# Side-chain recognition between a minibinder and Tre1

The target was the TR mART core domain of Tre1, an NAD(+)--protein-arginine ADP-ribosyltransferase from Serratia proteamaculans.

Target sequence: MTLAEAVGQEQAKVWTQTARANAEKNNAQLSTLLTDDQIGAIYGYTTNEGYTALNPALRGQTPLTPELEAFTGHVTDGLNKLPAYNGETYRGTTLPAHILEQNQIGGTVSDGGFMSTSAKTPFDGDVSISVRGNSGKQIDFLSKYKNEAEVLYPPNTRFEVINRIEQNGTTHLLYREIP

Starting minibinder, 76 residues: MSDFEPVSEEELEEAKKLFYKAVEEMKEAHGIKGDVTEEEREEIEKAFKKAYKSGKRHQQAFDGNMDFLLYLFLNR

In silico complex, binder last:
């Protein structure tokens, strides 16, 4: 199933054209690694329309249709062509009661959806997560939100919680990716 | 100063609209008949406004509140 079949012809065209324009401007070499459907899907994921449809379905919150599976496949296939990002990245959660209950040192956590992180901006809020792994891919060169320095982890990446501290009303977690 | 450009008010409202659309899809998928309480709505709106004011992370407000609401719906 093509991206156009999965998300509609006009949407796929707009995402792909915008993604190519961003990628050529910011990193033409990385742009050449991706098919039109792959670069369009990764860009589309970064839009409000994209992640709000895709991640709830992958997390079992809303229905996972064949179209959303195809969209996911184009994103994951594209991410697999990008170089790994091995630096520490950051993510946060607002009102994450179930995350806090599951996030004890030595515990294993995994996200059914794509885990969006930032290479340069720690999270302000109730839960601040530092992430160390090798499956994350830097996508800021094509992203709608370039200034977030986004590093994207594919669905079902597994992490161990290797540190947890409470400081100034914020829970700080350190995740280390595991096989 | 900040490494982030401010999120527009239009984009914030779009993100909130897509959030409540996803909540309705979630309720239908899980056979849930209830709705968010006023207290829950106020907390959700605070989270989206905080993301808007910081110029960051409306996706984080989306993700956290989807997880929170599903847990609450299944446990009340």
């Amino acid at each position: 199933m093509t991206l156009a079949e999965a998300v509609g012809q006009e949407q796929a065209k707009v995402w792909t054209q915008t993604a190519r324009a961003n990628a050529e401007k910011n990193n033409a070499q990385l742009s050449t690694l991706l098919t039109d459907d792959q670069i369009g899907a990764i860009y589309g994921y970064t839009t409000n329309e994209g992640y709000t449809a895709l991640n709830p379905a992958l997390r079992g919150q809303t229905p996972l249709t064949p179209e959303l599976e195809a969209f996911t496949g184009h994103v994951t296939d594209g991410l697999n062509k990008l170089p790994a990002y091995n630096g520490e990245t950051y993510r946060g959660t607002t009102l994450p009661a179930h995350i806090l209950e599951q996030n004890q040192i030595g515990g294993t956590v995994s996200d059914g959806g794509f885990m969006s992180t930032s290479a340069k901006t720690p999270f302000d809020g109730d839960v601040s997560i530092s992430v160390r792994g090798n499956s994350g891919k830097q996508i800021d060169f094509l992203s709608k939100y370039k200034n977030e320095a986004e590093v994207l982890y594919p669905p079902n990446t597994r992490f161990e919680v290797i540190n947890r501290i409470e400081q100034n009303g914020t829970t700080h977690l350190l995740y280390r990716e595991i096989p | 100063m900040s490494d982030f450009e401010p999120v527009s008010e239009e984009e914030l409202e779009e993100a909130k609209k897509l959030f409540y659309k996803a909540v309705e899809e979630m309720k239908e998928a899980h056979g849930i008949k209830g709705d968010v309480t006023e207290e829950e709505r106020e907390e959700i709106e605070k989270a989206f406004k905080k993301a808007y004011k910081s110029g960051k992370r409306h996706q984080q407000a989306f993700d956290g509140n989807m997880d929170f609401l599903l847990y609450l719906f299944l446990n009340r």

All structures and effects on binding were computed, not measured, and reflect a prediction model's assessment of the interface.

## Helix 3 and the N-terminal stretch

The first variant, Gln60Val in the binder's helix 3, left predicted binding about the same. Glutamine had rested against target Gly92, in a strand, and valine touched both Gly92 and Thr93, while binder Gln59 lost its hydrogen bond to target Tyr45. The amide at position 60 appeared dispensable. The starting design remained the incumbent, the best design so far and the basis for the next variant.

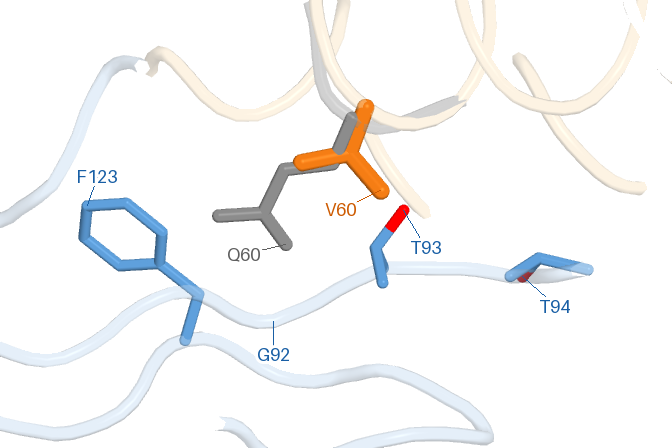
Gln60Val beside target Gly92, Thr93, Thr94 and Phe123, with the old side chain gray, the new one orange and the target's residues blue. These views use one predicted model apiece and draw its polar contacts as dashes; some don't hold up in repeat predictions, and the text doesn't count them.

Phe4Thr, in the N-terminal loop, was computed to be neutral and was not kept. The ring had lain against target Thr121, whereas threonine formed hydrogen bonds with target Lys120 and the backbone of Asn147. Binder Met1 also reached the target, suggesting a mobile terminus that could exchange contacts at little cost or benefit.

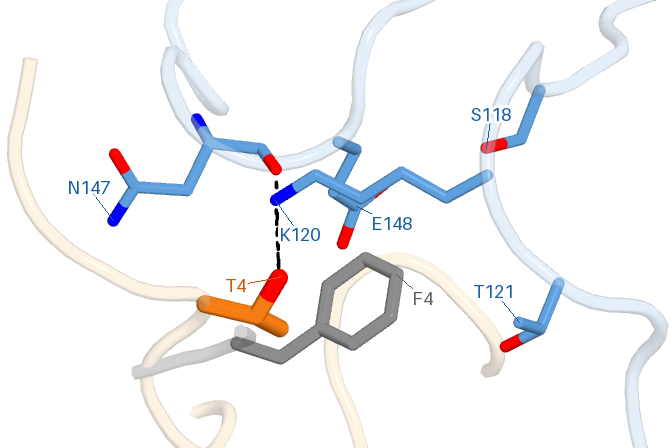
Phe4Thr with target Lys120, Thr121 and Asn147.

With Asn65Thr in helix 3, the modelled interaction got weaker. Asparagine had only grazed target Thr94, and threonine had no consistent partner. Elsewhere, binder His58 lost its hydrogen bond to target Asn48. Since β-branched residues suit helices poorly, the cost may have come indirectly, through a disturbed helix.

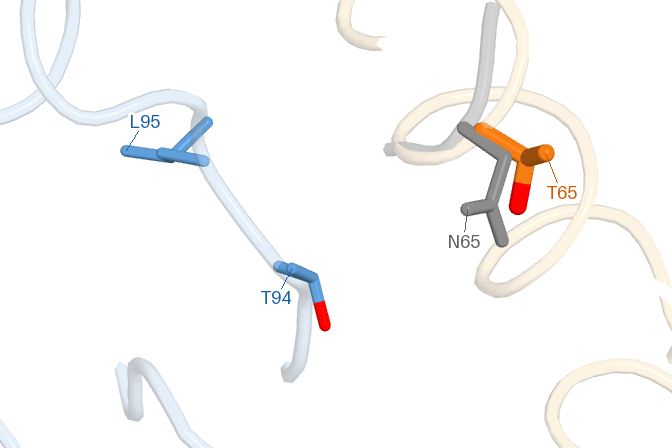
Asn65Thr near target Thr94 and Leu95.

Glu11Leu in helix 1 made no appreciable difference to predicted binding. The glutamate's hydrogen bond to target Tyr145 gave way to one between the leucine backbone and target Asn48. The binder shifted, bringing its Ser2 and Asp3 to target Glu148 and drawing its Gln60 off target Gly92. These exchanges seemingly balanced, and the incumbent stood.

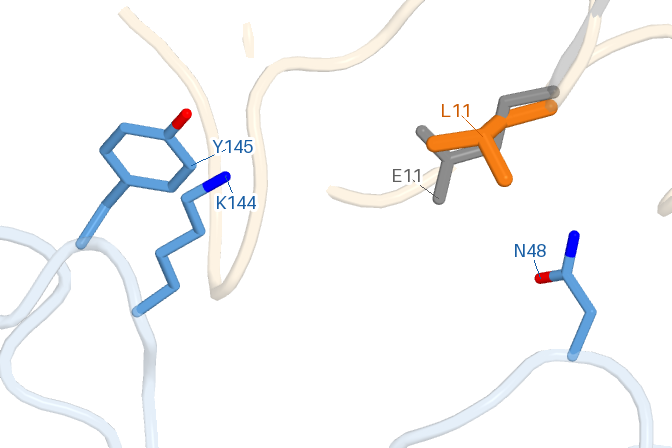
Glu11Leu with target Asn48, Lys144 and Tyr145.

## The strand-facing side of helix 3

Phe4Lys+Lys56Tyr+Arg57Asn+Gln60Asn was predicted to impair binding severely. The binder adopted a different pose, in which position 4 no longer met target Thr121 and the previously unengaged position 56 lay against target Phe123. Binder Asn57 replaced a salt bridge to target Glu148 with a hydrogen bond to its backbone. Binder Asn60 left target Gly92 to bond with the Tyr90 backbone and touch Arg91, Ser116 and Phe123. The new contacts evidently did not make up for the old arrangement, although no single replacement could be blamed.

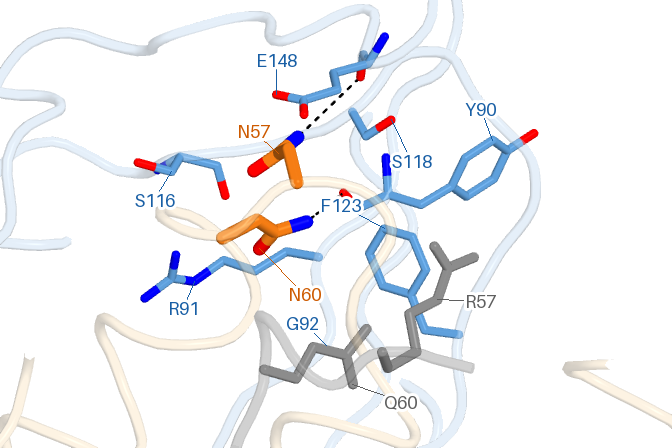
Gln60Asn and Arg57Asn with target Tyr90, Arg91, Ser116, Phe123 and Glu148, the old binder superimposed on the new pose.

Predicted binding was far weaker with Gly64Glu. Glycine had sat just within reach of target Thr93, Thr94 and Leu95, and with glutamate the binder could not be placed reliably. A plausible reading is that this close approach left no room for a long, charged side chain.

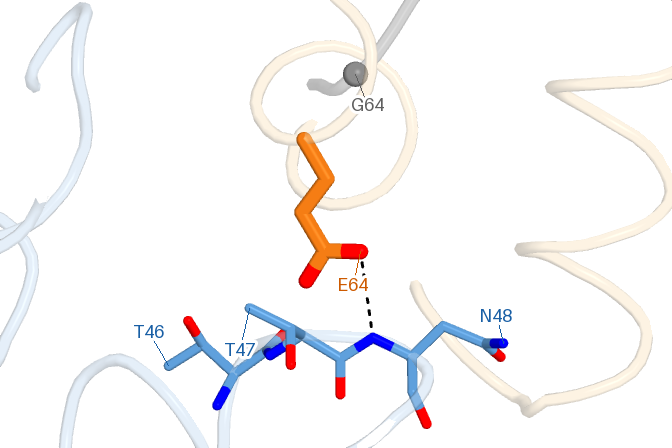
Gly64Glu with target Thr46, Thr47 and Asn48, the old binder overlaid on the new pose.

Gln60Ser probably weakened the modelled interaction. Serine made a hydrogen bond to the backbone of target Gly92 in place of glutamine's packing against that residue. Given that valine had been tolerated, covering this patch may have mattered more than bonding to it. The starting design was still the incumbent.

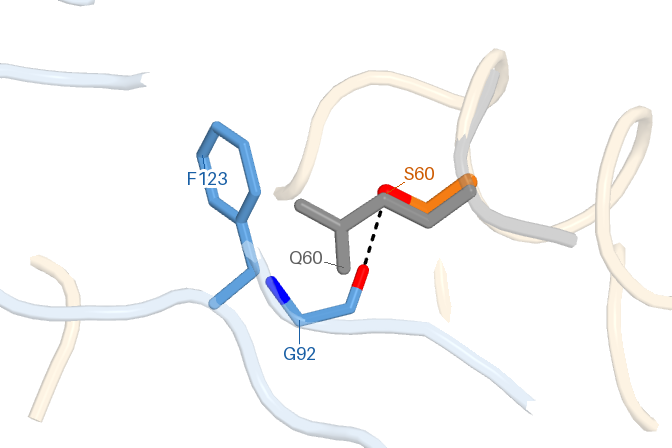
Gln60Ser beside target Gly92 and Phe123.

## Contacts with the target's threonines

Glu25Asn in helix 1 was computed to be unfavorable. Both side chains leaned on target Thr62, and the binder's N-terminus even gained contacts with target Lys120 and Asn147, so the contacts did not explain the result. The lost charge or asparagine's lower helix propensity might have contributed.

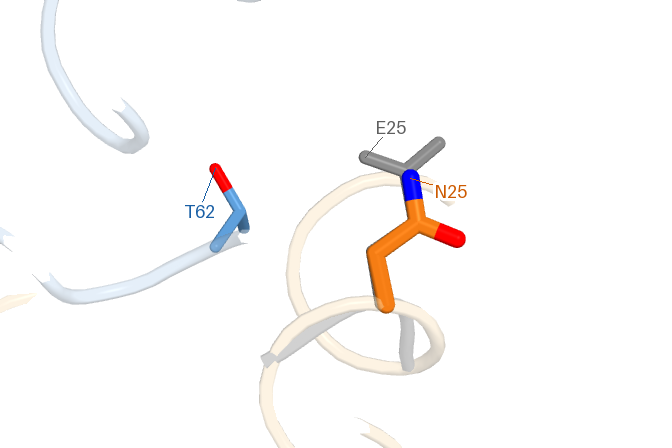
Glu25Asn next to target Thr62.

In helix 2, Ala47Gly was predicted to destabilize the complex, though with some doubt. Removing the methyl group ended the contact with target Thr94, and binder Met66 came away from target Pro56, while binder Ser54 gained a hydrogen bond to target Asp124. Glycine may have both emptied a small packing site and loosened the helix.

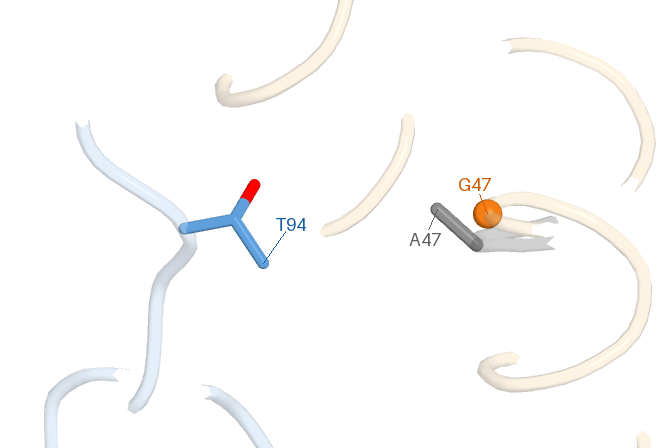
Ala47Gly next to target Thr94.

The combination Asp3Gln+Phe4Thr+Phe62Tyr+Leu70Asn gave weaker predicted binding. Binder Tyr62 kept the phenylalanine's seat on target Tyr51, Thr52 and Pro56 and added a hydrogen bond to the Thr52 backbone. Binder Gln3 took over target Thr121 from position 4, which moved to target Glu148, and position 70 closed in on target Gln61. However, binder His30 and His58 lost hydrogen bonds to the target's Gln61 backbone and Asn48, respectively. Those losses may have outweighed the gains, but their source was not isolated. None of these replacements was retained.

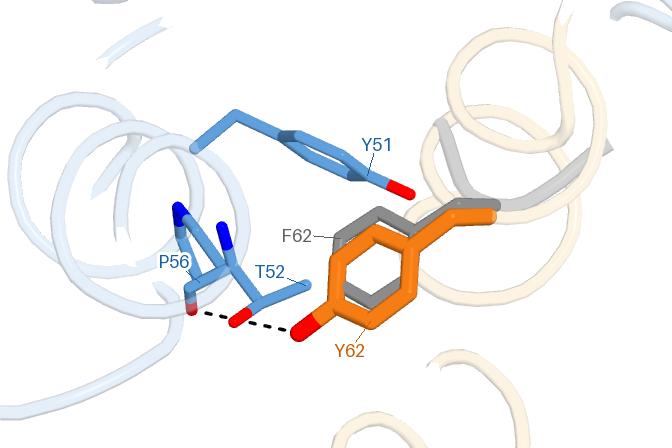
Phe62Tyr against target Tyr51, Thr52 and Pro56.

## Along helix 3, from target Glu148 to Pro96

Lys56Leu, near the start of helix 3, was predicted to improve binding. Lysine had found no lasting partner, whereas leucine nestled against target Ser118, Glu148 and Glu150. The backbones of binder Leu56 and Gly55 also formed hydrogen bonds to target Glu148. Although acidic neighbors might seem to call for lysine, a compact nonpolar group can cover their methylene groups, and here it apparently helped seat the main chain too. This variant became the incumbent.

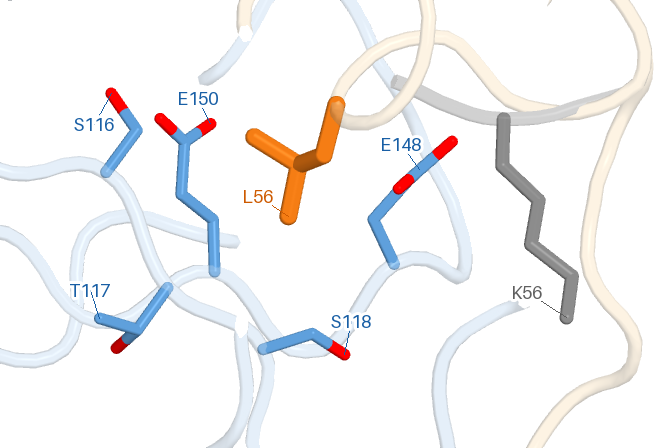
Lys56Leu with target Ser118, Glu148 and Glu150, the old binder superimposed on the new pose.

On that background, Gln60Tyr left the modelled interaction essentially unchanged. Glutamine now touched target Arg91 and Gly92 and bonded to the backbones of Gly92 and Ser116. Tyrosine kept the Ser116 bond and spread onto target Phe123, but gave up the Gly92 bond, and binder Leu56 slipped off target Ser118. Extra bulk seemed to bring no net benefit, so the binder kept Gln60.

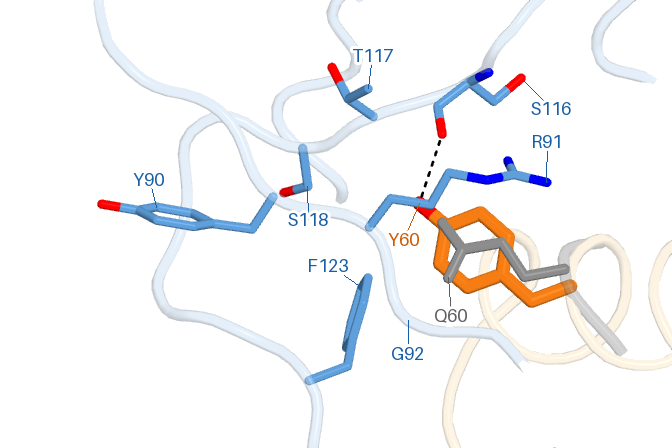
Gln60Tyr among target Arg91, Gly92, Ser116 and Phe123.

Farther along the helix, Phe68Arg had no clear effect on predicted binding. Phenylalanine had merely brushed target Pro96, and arginine stayed similarly peripheral to Thr94 and Pro96. Such a loosely engaged site could apparently take either a ring or a charge. The incumbent was unchanged.

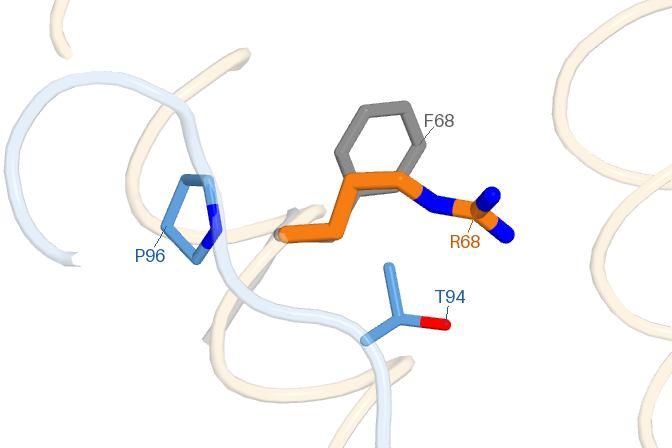
Phe68Arg near target Thr94 and Pro96.

## Helix 1 and the entrance to helix 3

Ala22Gln in helix 1 was computed to be neither favorable nor unfavorable and was not adopted. The longer side chain settled on target Thr52, which alanine had scarcely reached. Possibly offsetting this, binder Leu56 lost contact with target Ser118, and binder Arg57 lost a salt bridge to target Asp124.

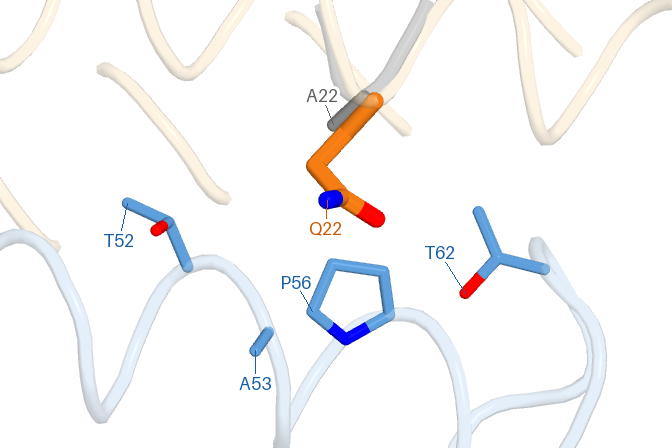
Ala22Gln with target Thr52, Ala53, Pro56 and Thr62.

With Ala15Tyr, also in helix 1, the modelled interaction got stronger. Alanine had lightly touched target Asn48 and Tyr51, and tyrosine only skimmed Asn48. No contact was gained, and binder Phe4 withdrew from target Lys120, Phe123 and Glu148, so the contacts offered no explanation. The ring might have improved packing within the binder itself. The new incumbent carried both Tyr15 and Leu56.

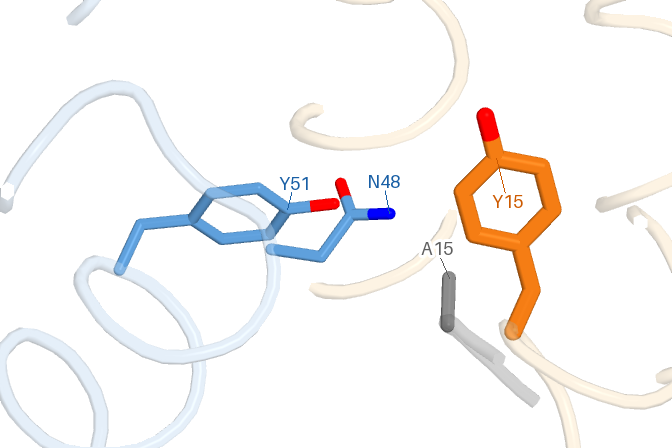
Ala15Tyr near target Asn48 and Tyr51.

Glu14Lys+Ala22Gln+Gly55Pro+Phe68Arg was predicted to stabilize the complex slightly. Binder Glu14 had sat near the like-charged target Glu49; lysine formed a salt bridge there and preserved the hydrogen bond to target Asn48. At the start of helix 3, Pro55 exchanged glycine's backbone bond to target Glu148 for one to Tyr51 and rested on Tyr145. Binder Gln22 again met target Thr52 and binder Arg68 remained peripheral, while binder Leu18 and Met26 lost their packing on target Thr52 and Gln61, respectively.

Because Ala22Gln and Phe68Arg had each been neutral alone, charge complementarity and a stiffer helix entrance were plausible contributors, but neither was tested separately. All four replacements passed into the incumbent.

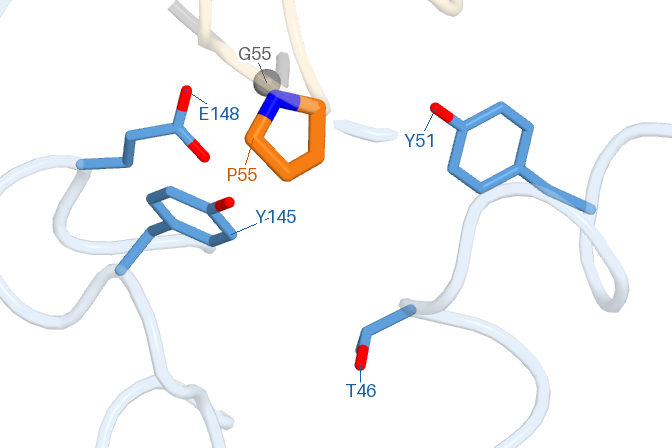
Gly55Pro among target Thr46, Tyr51, Tyr145 and Glu148.

After Glu25Leu+Met26Phe+Arg57Leu+Asp67Glu, predicted binding was much as before. Binder positions 25 and 57 kept their respective target partners, Thr62 and Phe123, and position 67 still bonded to target Gln61 and touched Pro96. Binder Phe26 engaged target Gln61 more fully than methionine had, but binder His30 lost its hydrogen bonds to the target backbone at Gly60 and Gln61. Added packing may have been cancelled by lost polar contacts, and the incumbent stayed.

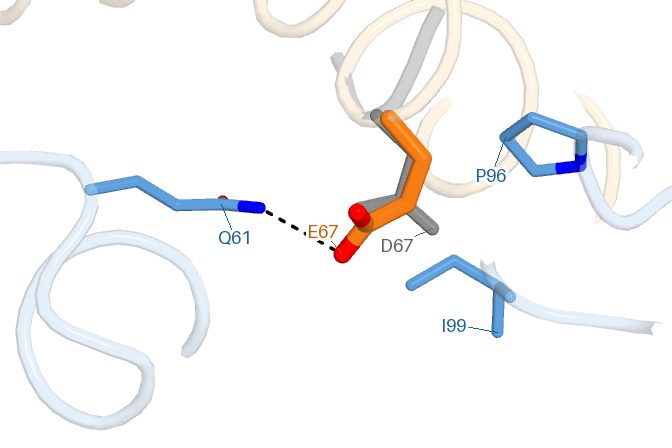
Asp67Glu with target Gln61, Pro96 and Ile99.

Pro55Val was computed to be strongly unfavorable. Proline had engaged target Tyr51 and Tyr145, whereas valine yielded no dependable binding arrangement. Since glycine and proline had both been accommodated, rigidity alone was unlikely to be the requirement; valine's branched shape may have fitted this helix entrance poorly. The binder retained Pro55.

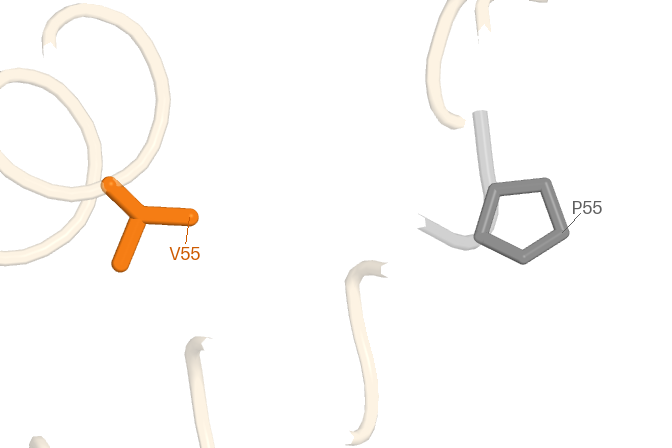
Pro55Val, with the old binder overlaid on the new pose.

## The interface as a whole

The best design overall carried Glu14Lys+Ala15Tyr+Ala22Gln+Gly55Pro+Lys56Leu+Phe68Arg, and its predicted binding was far stronger than that of the starting design.

Final sequence: MSDFEPVSEEELEKYKKLFYKQVEEMKEAHGIKGDVTEEEREEIEKAFKKAYKSPLRHQQAFDGNMDRLLYLFLNR

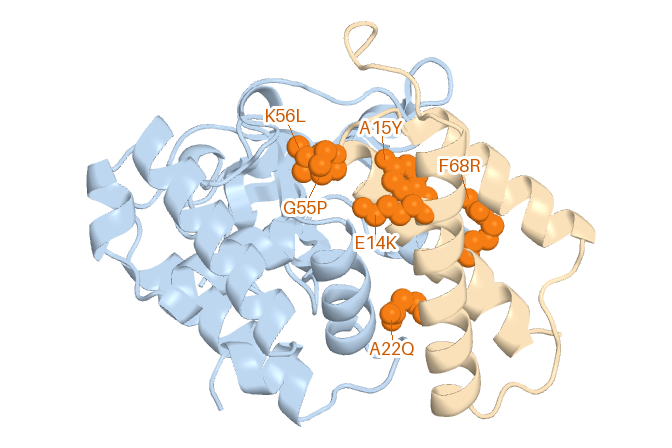
The whole final complex, with the target pale blue, the binder pale orange and the side chains that differ from the start as orange spheres.

In this confidently modelled complex, helix 3 carried most of the interface. Binder His58 bonded to target Asn48 and Tyr51, binder Gln59 to target Tyr45 and Ser116, and binder Asp67 to target Gln61. Binder Asp63 paired with target Arg59 and Arg91, while the nonpolar Phe62 and Met66 of the binder covered target Pro56. None of these was replaced alone, so their importance was inferred from their contacts.

Around that core, the predictions favored leucine at binder position 56, against target Ser118, Glu148 and Glu150, and tyrosine at 15, for reasons that remained unclear. Lysine at 14, opposite target Glu49, and proline at 55 had support only as part of a group. Position 60 accepted glutamine, valine or tyrosine, all of which packed against target Gly92, and positions 4, 11, 22 and 68 tolerated quite different side chains.

The predictions argued most strongly against glutamate in place of binder Gly64, valine at 55, and the combined change at 4, 56, 57 and 60 that altered the pose. They also disfavored threonine at 65 and asparagine at 25, and probably glycine at 47 and serine at 60. Overall, they appeared to favor well-formed helices seated closely on the target, with the hydrogen bonds of binder His30 and His58 preserved, over contacts merely added at the edges.